The binder covered a largely hydrophobic patch of β-sheet on the target, a stress-response A/B barrel domain-containing protein, along with a neighbouring loop and charged residues at the rim. Its first helix lay across the sheet, and its first strand paired with the sheet's edge.

Target sequence: MVKHIVMWKLKEEAEGKTKKENAEIIKNSLESLKNKISEIVEIEVGINWNDSDAAYDVVLYSVFNTREDLDSYQVNPHHVEAAGYIKKVVESRIVADYDK

Starting minibinder, 63 residues: STLEERVFQFFKKIQAEAKEKGDDEIDANVRLEFKNGVLKFKAHFSVDMSEDELKAYVKSLLQ

In silico complex, binder last:
Amino acid sequence: MVKHIVMWKLKEEAEGKTKKENAEIIKNSLESLKNKISEIVEIEVGINWNDSDAAYDVVLYSVFNTREDLDSYQVNPHHVEAAGYIKKVVESRIVADYDK
Amino acid sequence: STLEERVFQFFKKIQAEAKEKGDDEIDANVRLEFKNGVLKFKAHFSVDMSEDELKAYVKSLLQ
Repeated sequence: MVKHIVMWKLKEEAEGKTKKENAEIIKNSLESLKNKISEIVEIEVGINWNDSDAAYDVVLYSVFNTREDLDSYQVNPHHVEAAGYIKKVVESRIVADYDK
Repeated sequence: STLEERVFQFFKKIQAEAKEKGDDEIDANVRLEFKNGVLKFKAHFSVDMSEDELKAYVKSLLQ
């Protein structure tokens, strides 16, 4: 199995919305992908209430059967749409991909 | 630095999740995306690595 873990630091305001509003939009859009993208084995998005400069705001935990399934997920039109919005509201991003 | 702290917090989160799932170590491809580029590296650490050891490891990766 492949784990795909992402953390985002959000802009304080973007797309006419606050950081908190955008965090909820990201959570809802990414978790909704479970019903749209069959390659997803697990998906969970957490929102961090801690607002320190070192803290990330949003965390994605996701699991796929294979690296090919992860690649298919990333190019899926539903994912591309969600990622497009996320890019507009994100300050920085860190990703870890590992097999287990 | 702020970067070191952010990567450390990220690794702490991964370490905690791996431990909860019963894994003993993490062997990951890591990608950090920022304004003018991408930093890519491999990271290998144990779920039993202490907080201080993990901080030192992150510093060594980013030097």

All structures and binding outcomes here were computed, and none was measured. Each round swapped residues in the template, the best binder so far, and was judged against it.

## Round 1: positions 9 and 31

The swaps were Q to N at position 9 and R to K at position 31. On the helix, Q9 had grazed target A54. On the strand, R31 had rested against target V95, sharing a backbone hydrogen bond with it, near the target's like-charged R93.

The pair was predicted to strengthen binding and became the template. N9 hydrogen-bonded to the A54 backbone, while K31 kept the strand pairing and stayed near R93 but lost the V95 packing. Binder K21 also lost its salt bridge to target E42. The new hydrogen bond may have outweighed these losses, though neither swap was tested alone.

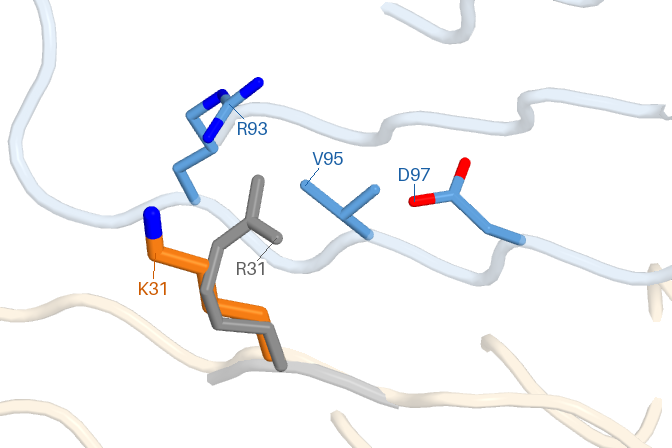
R to K at position 31 beside target R93, V95 and D97, with the old side chain gray, the new one orange and target residues blue. Only one of the repeated predictions is pictured each time, with dashes for its possible hydrogen bonds; some don't hold up in repeat predictions, and the text doesn't count them.

## Round 2: position 5

E to Q at position 5 neutralised a helix residue that had leaned on target A54. The model made this variant far less likely to bind and could not place it reliably. That small contact does not explain so large a loss.

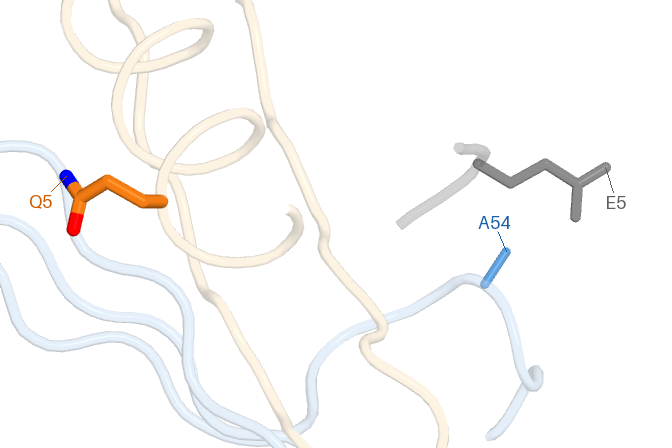
E to Q at position 5 near target A54, overlaid on the template's pose.

## Round 3: positions 23 and 33

D to G at position 23 came with E to R at position 33. Loop residue D23 had formed a salt bridge with target K3 and touched target K100. E33 had held target R93 through packing, a backbone hydrogen bond and a salt bridge.

Predicted binding weakened sharply, leaving no trustworthy pose. Removing both acids, and putting a positive charge beside R93, probably spoiled the charge pairing.

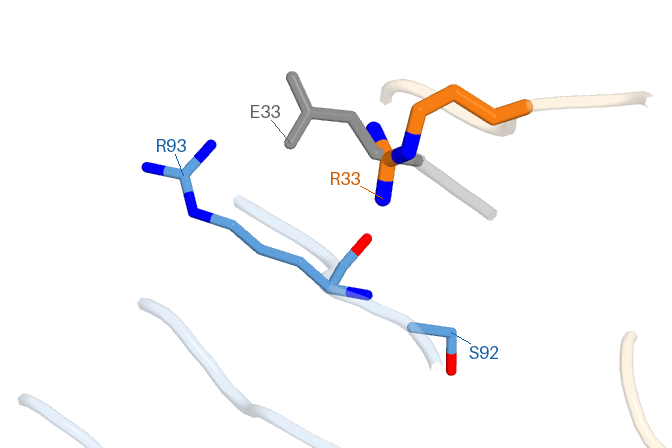
E to R at position 33 near target S92 and R93, overlaid on the template's pose.

## Round 4: positions 14 and 33

This round combined I to M at position 14 with E to S at position 33. I14 had nestled against target I5 and Y98, and E33 had paired with target R93.

The combination was computed to be strongly unfavorable, and its placement was uncertain. Serine cannot form the salt bridge, a plausible cause, although the flexible methionine may have contributed.

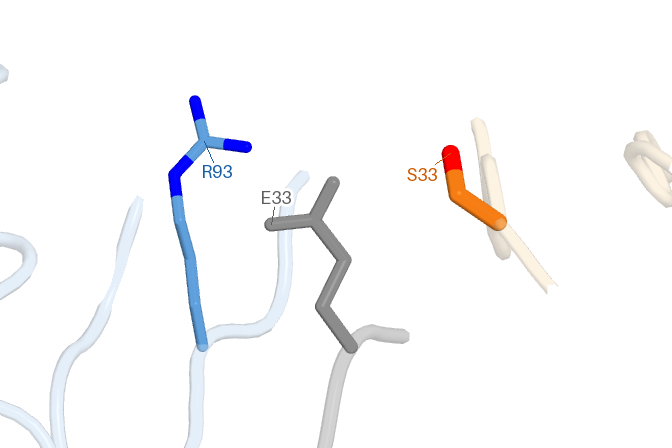
E to S at position 33 near target R93, overlaid on the template's pose.

## Round 5: position 34

F to D at position 34 replaced a strand residue that had only brushed target E91 and S92. The swap was predicted to boost binding and was carried forward. D34 settled against S92, while binder E33 lost its packing with target R93 but kept the salt bridge. A short polar side chain may suit this polar edge better than an underused aromatic ring.

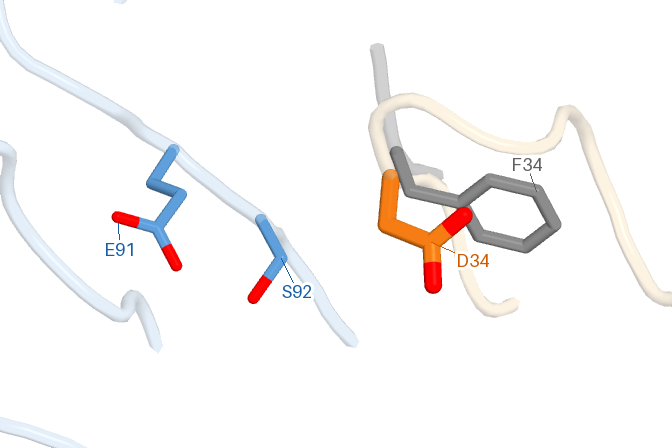
F to D at position 34 beside target E91 and S92.

## Round 6: positions 6 and 30

R to M at position 6 accompanied V to D at position 30. R6 had touched target A54 and Y56, hydrogen-bonded to the target's D53 backbone and formed a salt bridge with target E91, despite lying near target K9. V30 had sat against target I94.

Binding was predicted to diminish greatly, and no dependable pose emerged. A charge against hydrophobic I94 was probably costly, as losing the arginine's polar bonds may have been.

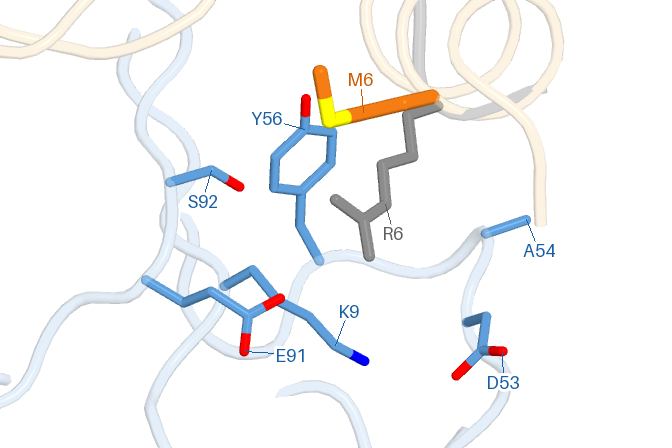
R to M at position 6 near target K9, D53, A54, Y56 and E91, overlaid on the template's pose.

## Round 7: position 10

F to H at position 10 altered the helix residue lying among target I5, M7, I94, V95 and A96. By the model, the variant was much less likely to bind, with no clear docking position. The smaller, more polar ring presumably matched this hydrophobic patch poorly.

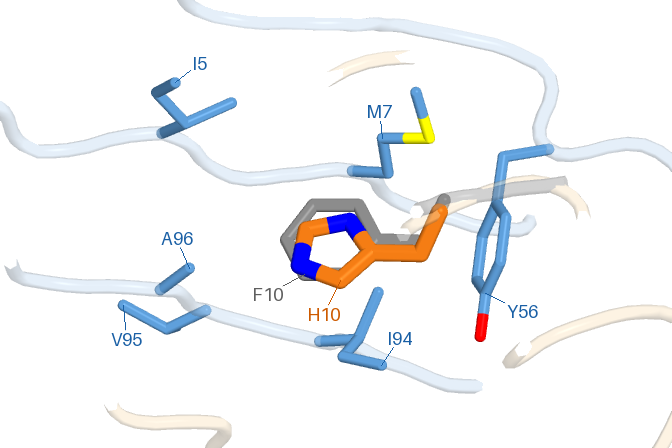
F to H at position 10 near target I5, M7, I94 and A96, overlaid on the template's pose.

## Round 8: positions 10 and 27

F to L at position 10 was paired with D to R at position 27. F10 had covered the hydrophobic patch, whereas D27 had scarcely reached target Y98.

The pair was computed to be highly unfavorable and gave no reliable complex. Leucine may have filled the patch less completely than phenylalanine, but the charge reversal could also have mattered.

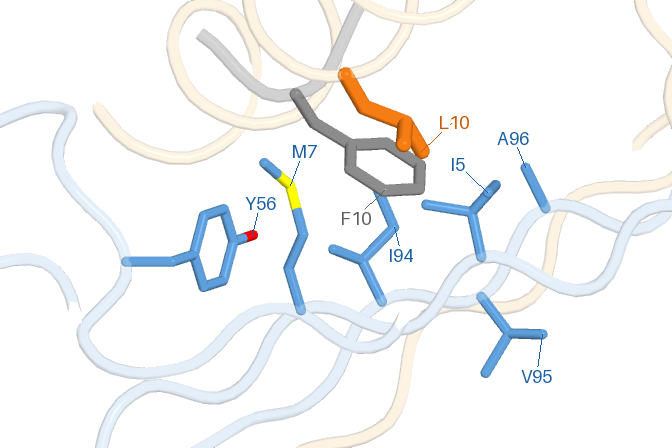
F to L at position 10 beside target I5, M7, I94 and A96.

## Round 9: positions 6 and 9

The helix received R to W at position 6 and N to V at position 9. R6 had contacted target D53, A54, Y56 and E91, close to the target's positive K9. N9 had hydrogen-bonded to the A54 backbone.

Together they were predicted to strengthen binding greatly, and both entered the template. W6 lay against target M7, W8, K9, S92, R93 and I94 and hydrogen-bonded to the target's A55 backbone. V9 met target M7, A55 and Y56. Binder F10 also reached target V6, and binder K13 left M7 to touch and hydrogen-bond with Y56. The pair probably extended the buried hydrophobic surface while relieving repulsion from K9.

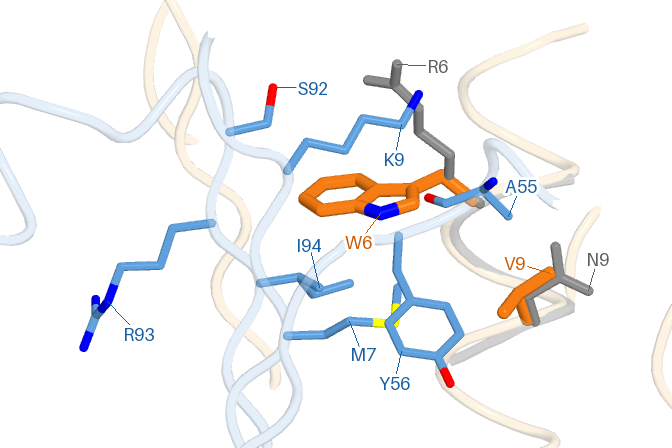
R to W at position 6 and N to V at position 9 beside target M7, K9, A55, Y56 and I94.

## Round 10: position 28

A to R at position 28 enlarged a strand residue that had sat against target Y98. Predicted binding fell steeply, and the binder's position was unresolved. A long, charged side chain probably could not fit where the methyl group had.

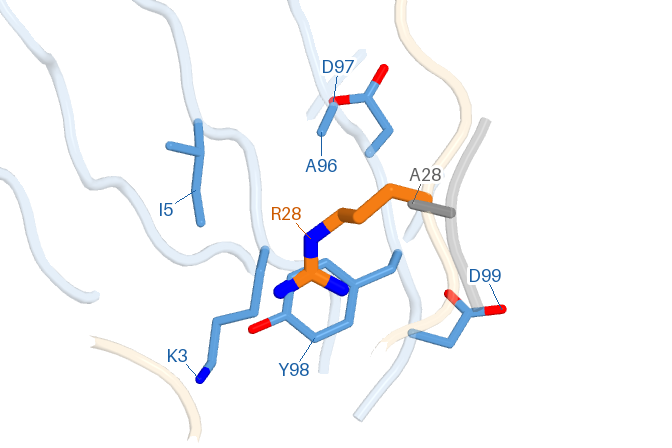
A to R at position 28 near target K3, I5 and Y98, overlaid on the template's pose.

## Round 11: positions 23 and 32

The swaps were D to F at position 23 and L to F at position 32. D23 had engaged target K3 and K100, and L32 had touched target I94.

The variant was far less likely to bind, by the model, and lacked a credible pose. Loss of the K3 salt bridge, crowding at I94, or both could account for this.

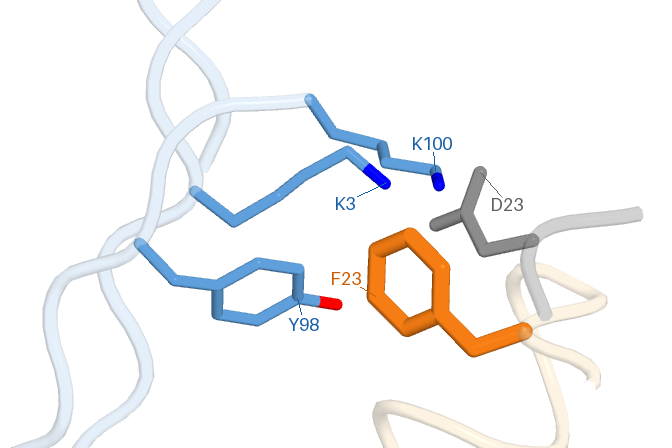
D to F at position 23 near target K3, Y98 and K100, overlaid on the template's pose.

## Round 12: positions 6 and 13

W to M at position 6 came with K to V at position 13. W6 had spanned the target strands bearing M7 and I94, and K13 had touched and hydrogen-bonded to target Y56.

The pair was predicted to weaken binding. M6 retained only target S92 and I94, while V13 touched target Y56 and Y61 without the hydrogen bond. Either the reduced coverage or the missing bond may have been responsible.

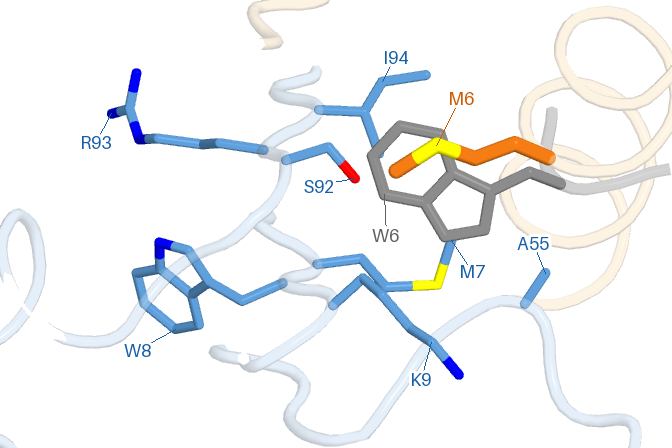
W to M at position 6 beside target M7, W8, K9, S92 and I94.

## Round 13: positions 21 and 27

K to Y at position 21 was combined with D to L at position 27. In this template K21 had regained its salt bridge to target E42, and D27 had skimmed target D97 and Y98.

The result was computed to be very unfavorable, with no settled binding mode. Losing the bridge may have hurt, though round 1 tolerated its absence, and leucine may be ill-suited to the peripheral position 27.

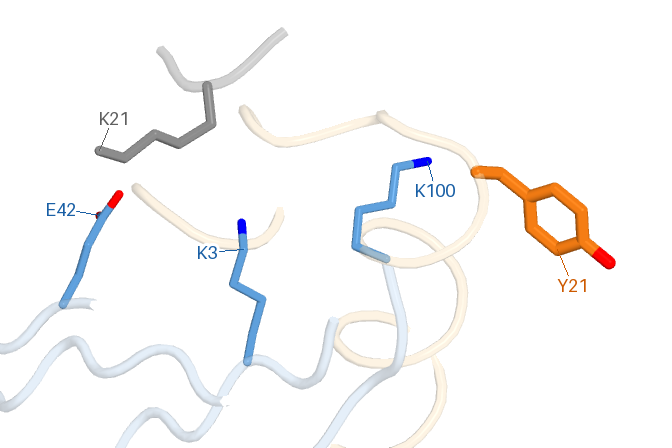
K to Y at position 21 near target K3, E42 and K100, overlaid on the template's pose.

## Round 14: positions 14 and 31

I to L at position 14 joined K to T at position 31. I14 had contacted target I5, and K31 had bonded to the backbone of target V95, near target R93.

Predicted binding was essentially unchanged, so the template stayed. L14 touched target I5 and A96, and T31 kept the backbone bond without the charge. Binder W6 gained packing with target A55, while binder F10 lost target V6. Both swaps seemed tolerable, although opposing effects could have cancelled.

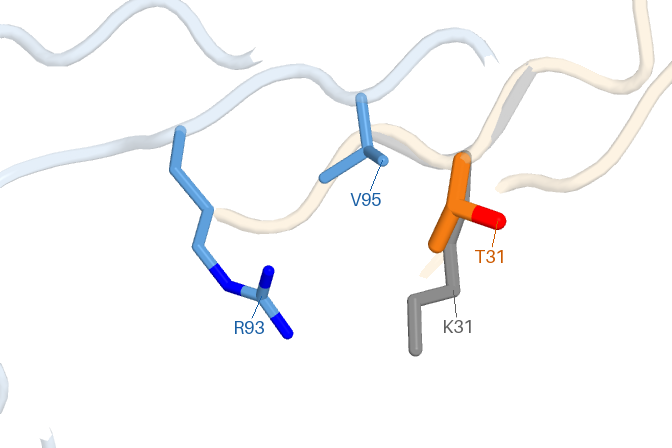
K to T at position 31 beside target R93 and V95.

## Round 15: position 9

V to N at position 9 restored asparagine where valine had touched target M7, A55 and Y56. This was predicted to diminish binding. N9 made no lasting target contact, not even its earlier hydrogen bond. With W6 present, valine's nonpolar packing appeared to contribute in its own right.

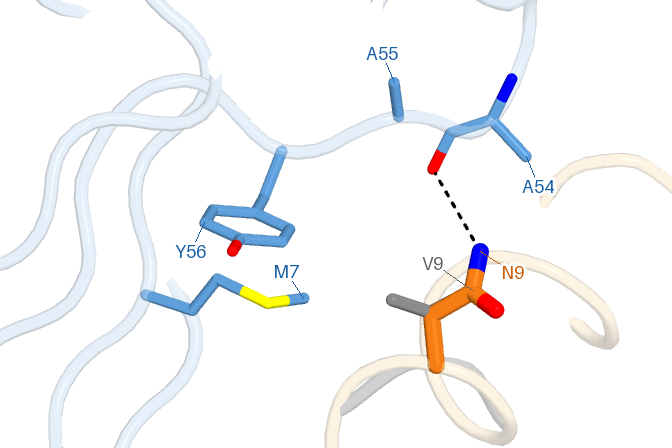
V to N at position 9 beside target M7, A54, A55 and Y56.

## Round 16: position 34

D to E at position 34 lengthened the acid resting against target S92. The model found binding far less likely and offered no convincing placement. Since the charge was conserved, length probably mattered, perhaps by bringing the carboxylate nearer target E91.

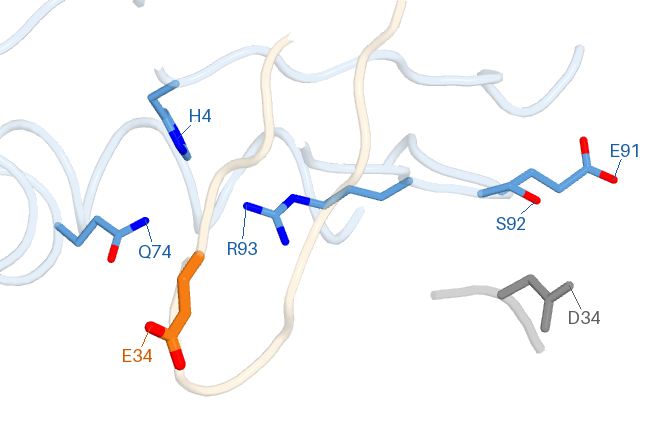
D to E at position 34 near target E91, S92 and R93, overlaid on the template's pose.

## Round 17: positions 31 and 33

The strand received K to V at position 31 and E to Y at position 33. K31 had shared a backbone hydrogen bond with target V95, and E33 both a backbone bond and a salt bridge with target R93.

Binding was predicted to weaken severely. V31 hardly reached V95, and Y33 lay against R93 and V95, with none of those bonds retained. Binder W6 lost target W8 and K9, and binder D34 lost target S92. A loosened strand pairing may have shifted the wider interface.

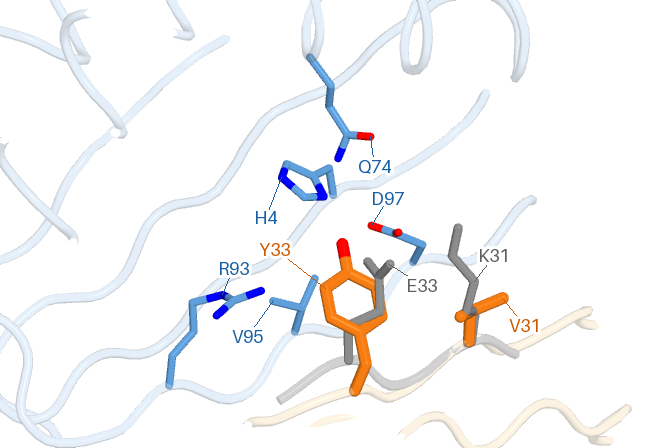
E to Y at position 33 and K to V at position 31 near target R93, V95 and D97, with the old binder overlaid on the new pose.

## Round 18: positions 6 and 14

W to Q at position 6 was paired with I to L at position 14. W6 had covered target M7 to K9 and S92 to I94 and bonded to target A55. I14 had touched target I5.

The pair was computed to be unfavorable. Q6 made only glancing contacts, L14 added target A96, and binder V30 lost I94. Because L14 appeared tolerable in round 14, losing the indole ring was the likelier cause.

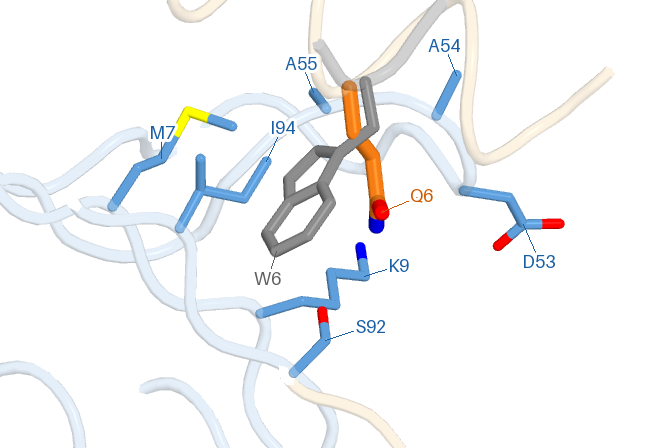
W to Q at position 6 beside target M7, K9, A55, S92 and I94.

## The resulting design

The best design overall was the template from round 9, predicted to bind far more strongly than the start. It differed from the start at W6, V9, K31 and D34.

Final sequence: STLEEWVFVFFKKIQAEAKEKGDDEIDANVKLEDKNGVLKFKAHFSVDMSEDELKAYVKSLLQ

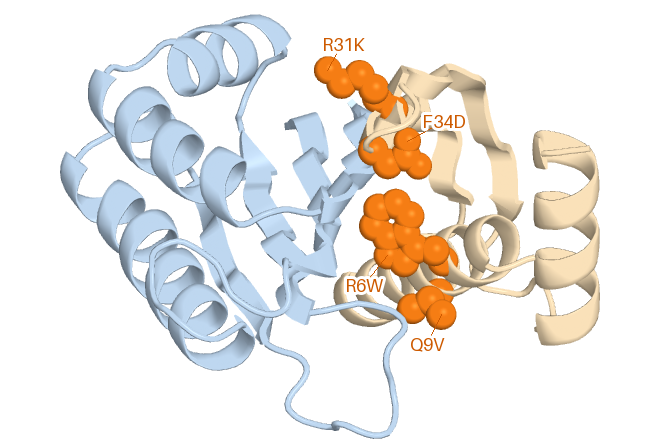
The whole final complex, with the target pale blue, the binder pale orange and side chains that differ from the start as orange spheres.

The predictions favored a hydrophobic helix face over target I5, M7 and I94, with a large aromatic at binder position 6, valine at 9, phenylalanine at 10 and isoleucine or leucine at 14. Beside it, they favored a strand paired to the target through the backbones of binder positions 29, 31 and 33, with a small residue at 28, aliphatic residues at 30 and 32, and aspartate rather than glutamate at 34.

At the rim, the favored design set binder D23, D24 and E33 against target K3, K100 and R93, and binder K21 against target E42, though no single swap isolated these salt bridges. The predictions argued against smaller or more polar replacements for binder W6 and F10, asparagine for V9, new charge or bulk on the strand's nonpolar face, and removal of the acids at positions 5, 23 and 33.